# A minibinder against a helical face of a restriction endonuclease

A tryptophan marks one side of the site that this 65-residue minibinder covers on its target, a restriction endonuclease. The rest of the site is mostly helical and mixes hydrophobic and charged side chains. All structures and effects described here come from computation, and none has been checked by experiment.

Target sequence: MTTPAPDGKPWYWEGHVQATLVRWLAARHYSVVSAADTASREAGIDVMAVAPDGQELWVSAKGFPEKSRCPQARHWFAGALFDLVFYRSQRADVRLALALPAGFPTYHGLLARVGWLKASLPFTVFWVADDGSVSEE

Starting binder sequence: MDIKNPNEIPESREFVFELINYVGRFFPEAKEILIKKYEELGRPKITMKEFNSLTLDSFIEVGEQ

Folding the sequences together gives this model.
């Protein structure tokens, strides 16, 4: 899906990545408790949801910059990692995740280079694609 | 520590070391590298944006060892 949404934002804009993830979670019977409003730059946890088994899930979601610049994407990725550290400091027992748009080599490459982090701070990556599909790693 | 401080406000050296110590509790492998990268900047006041960048650089360096 390469056509821009009615708001003029590409599918990989953070708000669209977040909204797609929320729809995907709801379809899988998560109870979505809150989702920060990206358009208003609302503070707080980007997505909070509860799985059918009661496990809480806190997600840091990032888009990809419209002017495709590796330095900016790298900066957003660094902020997302710190969000997870911050989330863990607030709650010991929630599942942590990143939500990132799929298919951007910058994010796939960065994640591979920091995979060792998962031993100390386990987290899932939800790869959100332009067709609305989500894969987990 | 108030991790929600705006990303664009320069933080003191003392606050930066509090953040380094905090990250180092989760990732002791990265702590010394992060200190070195911070000190190599030659300026004590940095923003959270800059701190996050240094932290990522340190994580990548650990992963490449």

Each mutant is built from the working design, the best binder up to that point, and compared with it. Replacements are always in the binder.

## Helix 1 and the adjoining loop

The first mutant combines F27->Y and E29->D. Binder F27, in the loop after helix 1, lies against target W116, L117, S120 and L121, while E29 in helix 2 rests on W116. This variant is predicted to bind less tightly than the working design. Y27 keeps the same neighbours, but D29 has no stable target contact. The shorter acid may fail to reach the tryptophan, or the new hydroxyl may suit its largely hydrophobic surroundings poorly. The two effects cannot be separated, and neither replacement is kept.

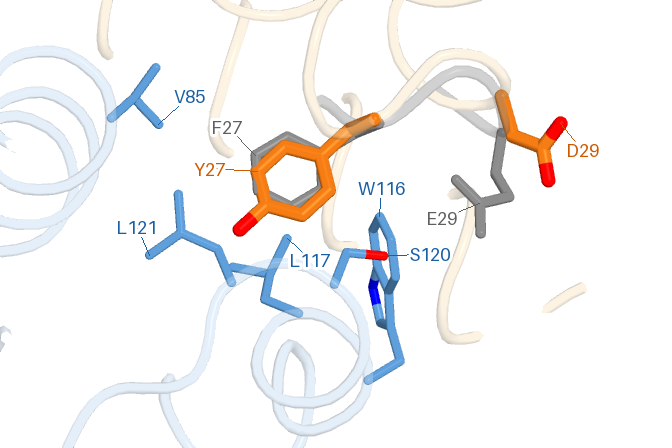
F27->Y and E29->D beside target V85, W116, L117, S120 and L121, with old side chains in gray, new ones in orange and target residues in blue. These views use one predicted model apiece and draw its polar contacts as dashes; some don't hold up in repeat predictions, and the text doesn't count them.

L19->I alters a helix 1 residue that only grazes target F82. The predicted consequence is essentially unchanged binding. I19 sits more fully against F82, and binder F27 gains contact with target V85. Either aliphatic isomer seems adequate here, and the working design retains leucine.

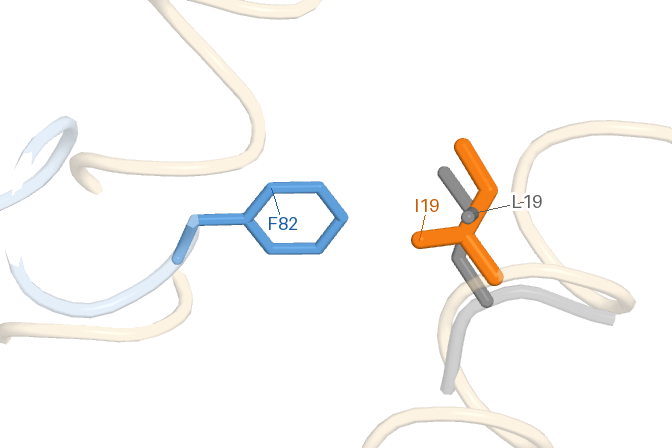
L19->I beside target F82.

F26->T replaces a helix 1 ring that lies across target V85 and R88. The modelled effect on binding is strongly negative. The mutant cannot be placed reliably on the target, so its contacts are unknown. Threonine is probably too short to cover the valine and the aliphatic stem of the arginine, and its β-branching is less favourable in a helix. F26 stays.

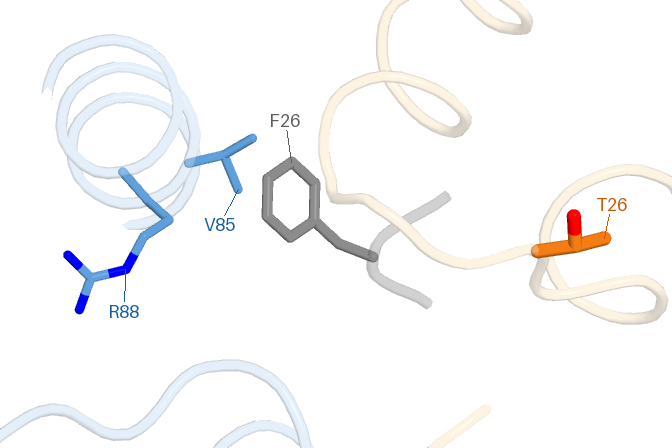
F26->T, overlaid on the working design's pose, with target V85 and R88.

## The surface around target R113 and W116

I60->K and G63->P are made together in helix 3, where I60 leans on target R113 and G63 lightly brushes R113 and W116. With both in place, binding is expected to fall far below that of the working design. No dependable binding geometry emerges. Lysine would bring a positive charge close to the arginine, and proline would disturb the helical backbone. Either could be responsible, and both are dropped.

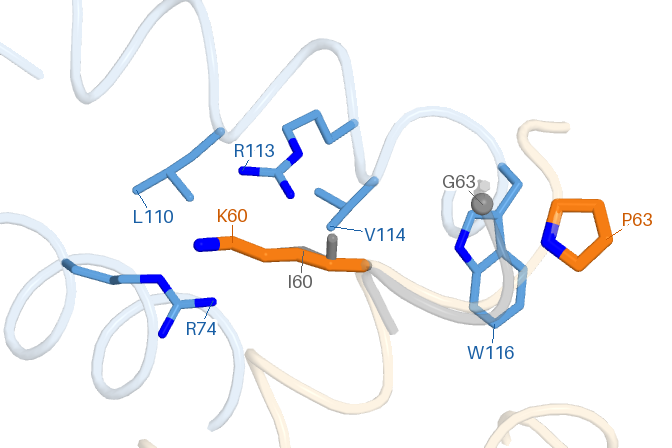
I60->K and G63->P, overlaid on the working design's pose, with target R74, L110, R113, V114 and W116.

The next mutant pairs A30->M in helix 2 with V62->T in helix 3. Both original residues face target W116, A30 only marginally and V62 in direct contact. Here the pair sharply lowers predicted binding, leaving the arrangement of the complex uncertain. Methionine may crowd the indole, while threonine puts a hydroxyl where a methyl group was. Their separate contributions are unknown, and neither is adopted.

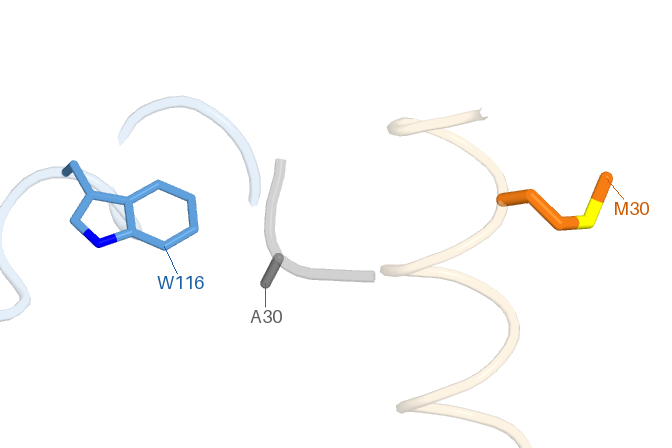
A30->M, overlaid on the working design's pose, with target W116.

E29->Y alone then changes the helix 2 glutamate that rests on target W116. The computed outcome is a steep decline in binding, with no well-defined placement on the target. Although aromatic rings can stack on tryptophan, this position may need a slender, flexible side chain of sufficient reach. That reading would also accommodate the contact lost with aspartate. E29 is retained.

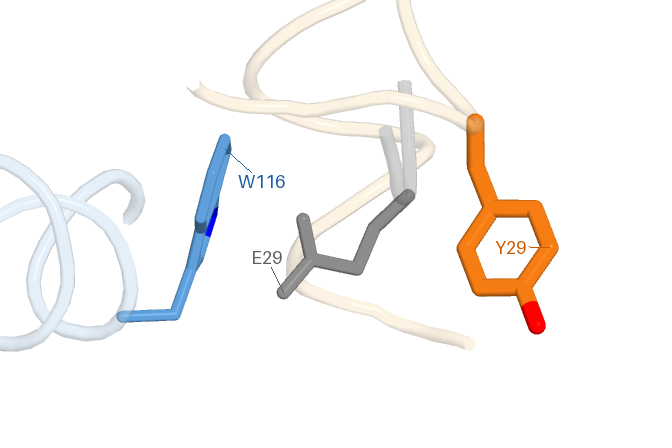
E29->Y beside target W116.

## The contact faces of helices 1 and 3

L19->N and F26->S both fall in helix 1, where L19 skims target F82 and F26 covers target V85 and R88. This variant is predicted to bind far less tightly than the working design, and its position on the target is unresolved. Both replacements trade hydrophobic surface for a polar group. The result agrees with that for threonine at position 26, although N19 may contribute too. Neither is carried forward.

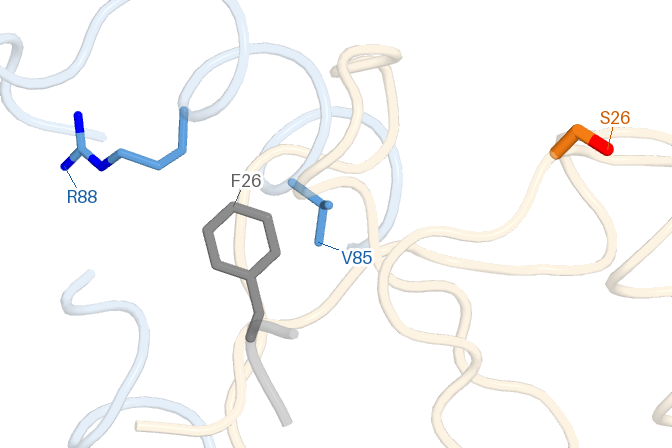
F26->S, overlaid on the working design's pose, with target V85 and R88.

L56->I changes a helix 3 residue nestled against target R74, F77 and A78. The expected consequence is weaker binding. I56 keeps those partners. Elsewhere, binder Y22, F27 and F59 gain contact with target F82, V85 and V114, respectively, while binder N52 loses F82. These shifts do not readily explain the decline, though a β-branched side chain may fit the helix less well. Leucine stays.

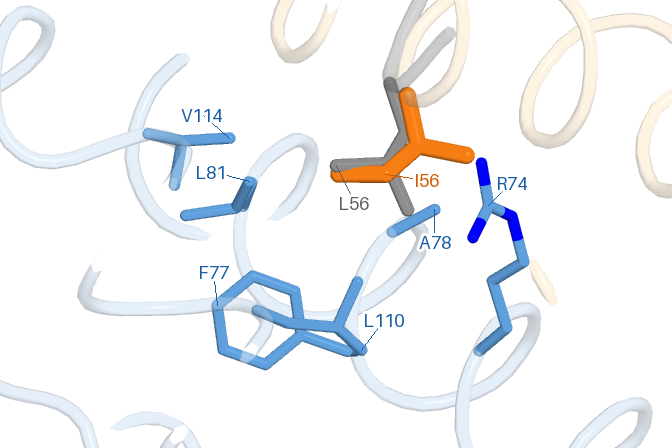
L56->I among target R74, F77, A78, L81, L110 and V114.

F26->Y adds a hydroxyl to the ring lying over target V85 and R88. The predicted effect on binding is positive. Y26 preserves both contacts and extends to target S89. Binder Y22 also gains target F82, and binder K4 forms a salt bridge to target D83 and a hydrogen bond to the backbone of G44. Tyrosine plausibly keeps the broad surface that threonine and serine lack, while offering a polar tip to the polar end of this patch. The mutant becomes the working design.

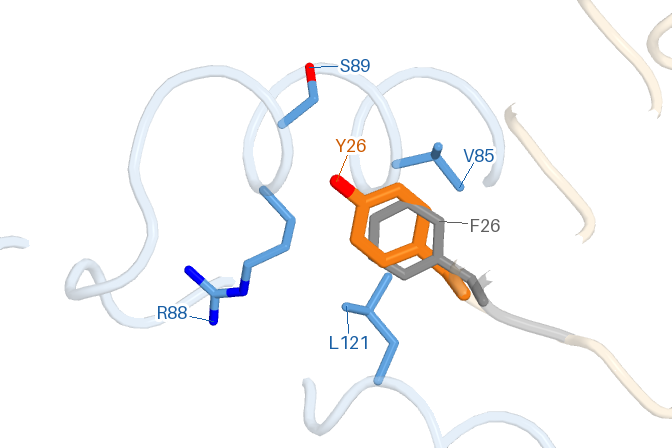
F26->Y with target V85, R88, S89 and L121.

K49->N and I60->G alter two parts of helix 3, where K49 contacts target H75 and I60 contacts target R113. Once both are introduced, binding is expected to drop greatly, and no trustworthy complex is obtained. Asparagine shortens the reach toward the histidine, while glycine removes a side chain and tends to loosen helices. Position 60 again changes in company, so its share is uncertain. Both replacements are discarded.

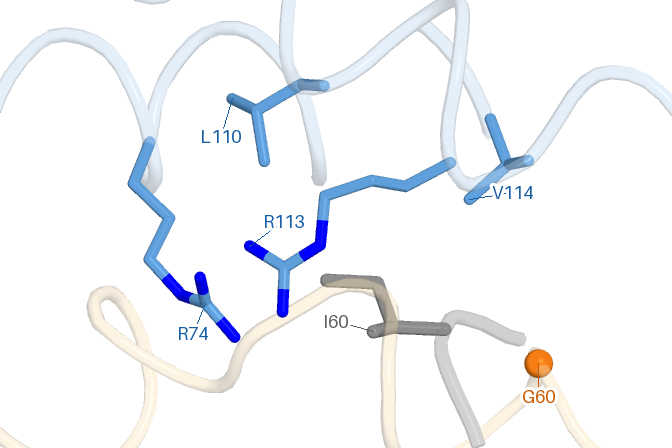
I60->G, overlaid on the working design's pose, with target R74, L110, R113 and V114.

## The patch around target F82

I3->F and K49->R are combined next. Binder I3, in the N-terminal loop, touches target F82, and K49 lies against target H75. Here the pair raises predicted binding. F3 spreads across target F82, D83 and F86, while R49 keeps the H75 contact. Binder K4 gains a salt bridge to target D46 but loses F86 and its hydrogen bond to G44. Binder L19 gains F82 as Y22 leaves it, and Y26 hydrogen-bonds to the backbone of target R88.

A ring bridging two target phenylalanines is an appealing explanation, but neither replacement is tested alone. Both join Y26 in the working design.

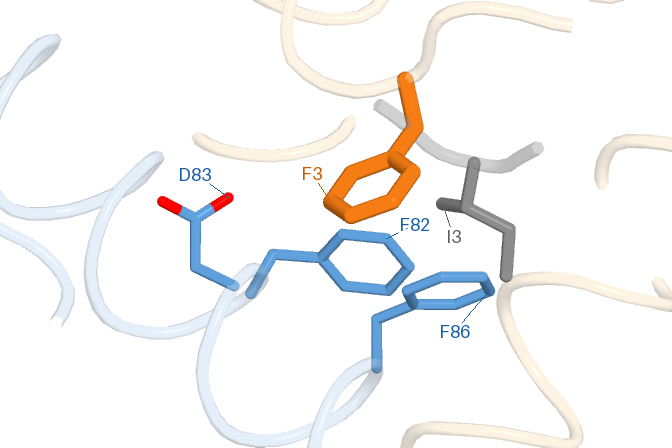
I3->F with target F82, D83 and F86.

N5->D and N52->L follow. Binder N5 is a loop residue without a persistent target partner, whereas N52 in helix 3 sits against target A78 and G79. The modelled outcome is a decline in binding. D5 remains unengaged, and L52 keeps A78 but exchanges G79 for F82. Binder Y22 gains target V85 and a hydrogen bond to S89, and binder A30 meets W116. However, binder K4 loses G44 and its hydrogen bond to Y87, and L19 loses F82. The leucine or the added charge could be unsettling the N-terminal contacts, and neither is kept.

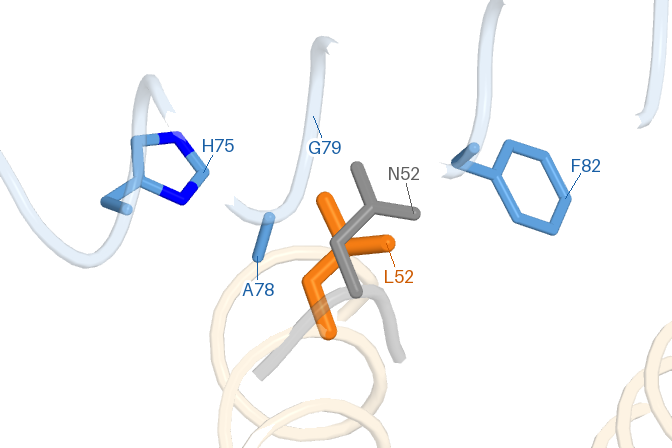
N52->L, from the double mutant, with target H75, A78, G79 and F82.

Y22->L replaces a helix 1 tyrosine that now rests on target S89. This variant is predicted to bind about as tightly as the working design. L22 contacts target F82 and V85 instead, and binder N52 regains F82, but Y26 loses its hydrogen bonds to the backbone of target R88 and S89. Added hydrophobic contact may roughly offset the lost polar bonds. The working design keeps Y22.

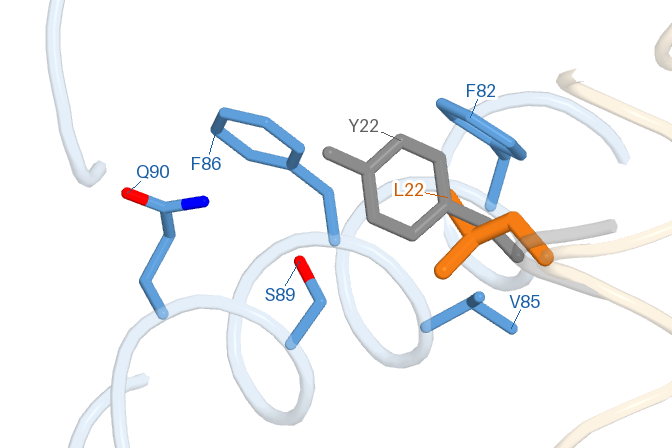
Y22->L with target F82, V85, F86, S89 and Q90.

N52->L is then made alone, replacing the asparagine that sits against target A78 and G79. The computed consequence is weakened binding. L52 contacts only F82, and binder Y22 gains F82, V85 and a hydrogen bond to S89. Meanwhile, binder F3 loses target F86, and K4 loses G44 and the D46 salt bridge. Leucine therefore suffices for a predicted decline without D5. In both mutants it leaves G79 for F82, suggesting that asparagine better fits the surface formed by the small target residues. N52 stays.

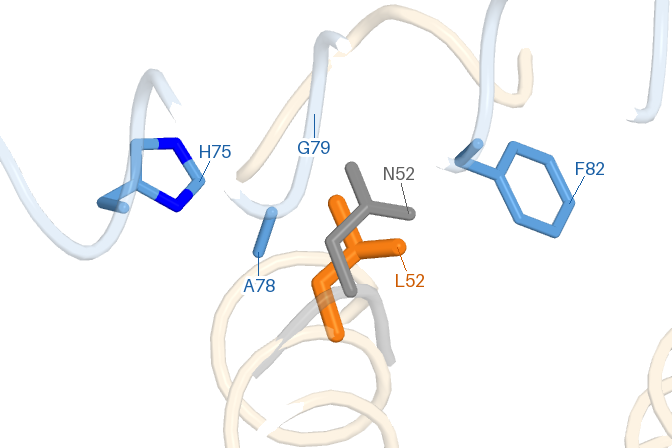
N52->L as a single replacement, with target H75, A78, G79 and F82.

M48->Y changes a helix 3 methionine that lies against target F82. The predicted effect on binding is strongly negative. Y48 finds no lasting target contact. Binder Y22 gains V85 and a hydrogen bond to S89, but K4 loses G44 and its salt bridges to both D46 and D83. A rigid ring probably cannot follow the path of the flexible methionine and may disturb the binder's N-terminal loop. M48 is retained.

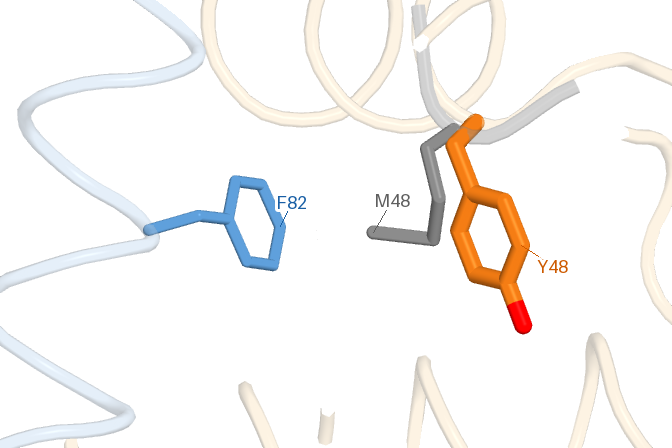
M48->Y beside target F82.

## The hydrophobic patch at target L81 and L117

F59->D replaces a helix 3 ring that contacts target L81, W116 and L117, at a position that also makes a backbone hydrogen bond with W116. With this replacement, binding is expected to decrease drastically, and the mutant has no credible placement on the target. Aspartate would remove a broad nonpolar surface and put a charge among hydrophobic residues, which likely explains the result. F59 stays.

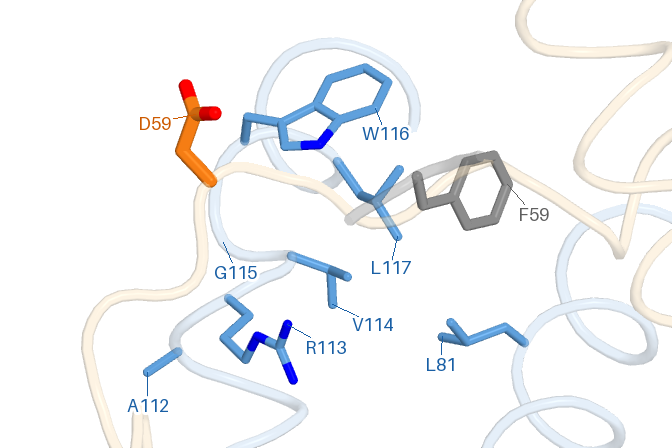
F59->D, overlaid on the working design's pose, with target L81, A112, R113, V114, G115, W116 and L117.

## The complex and the target's preferences

The best design overall carries I3->F, F26->Y and K49->R. It is predicted to bind better than the starting binder, and its interface is modelled with confidence.

Final binder sequence: MDFKNPNEIPESREFVFELINYVGRYFPEAKEILIKKYEELGRPKITMREFNSLTLDSFIEVGEQ

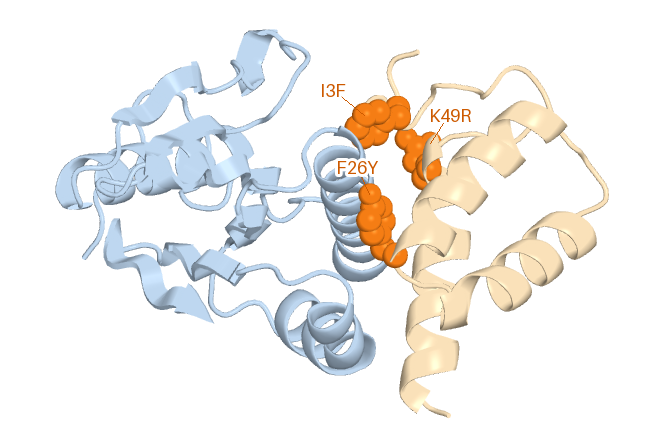
The whole final complex, with the target in pale blue, the binder in pale orange and the side chains that differ from the start as orange spheres.

The predictions favour a binder that covers two hydrophobic regions. Around target W116 and L117, they favour phenylalanine at binder position 59 and the slender glutamate at 29, with F27 and V62 completing the contact. Around target F82, they favour flexible methionine at 48, alongside F3, L19, V23 and F51. Position 26 does best with an aromatic ring over target V85 and R88, preferably tyrosine. Nearby, isoleucine is tolerated at 19 and leucine at 22.

Along helix 3, the predictions favour leucine over isoleucine at 56 and asparagine over leucine at 52. F3 and R49 are supported only as a pair. Charge pairs border the modelled interface: binder K4 with target D46 and D83, binder D57 with target R74, and binder E64 with target R113. These binder residues are never varied, although K4 loses contacts in several mutants predicted to be weaker.

The predictions disfavour small polar residues at 26, aspartate at 59 and tyrosine at 29 or 48. Lysine or glycine at 60, proline at 63, methionine at 30 and threonine at 62 also warrant caution, though each appears only in a double mutant.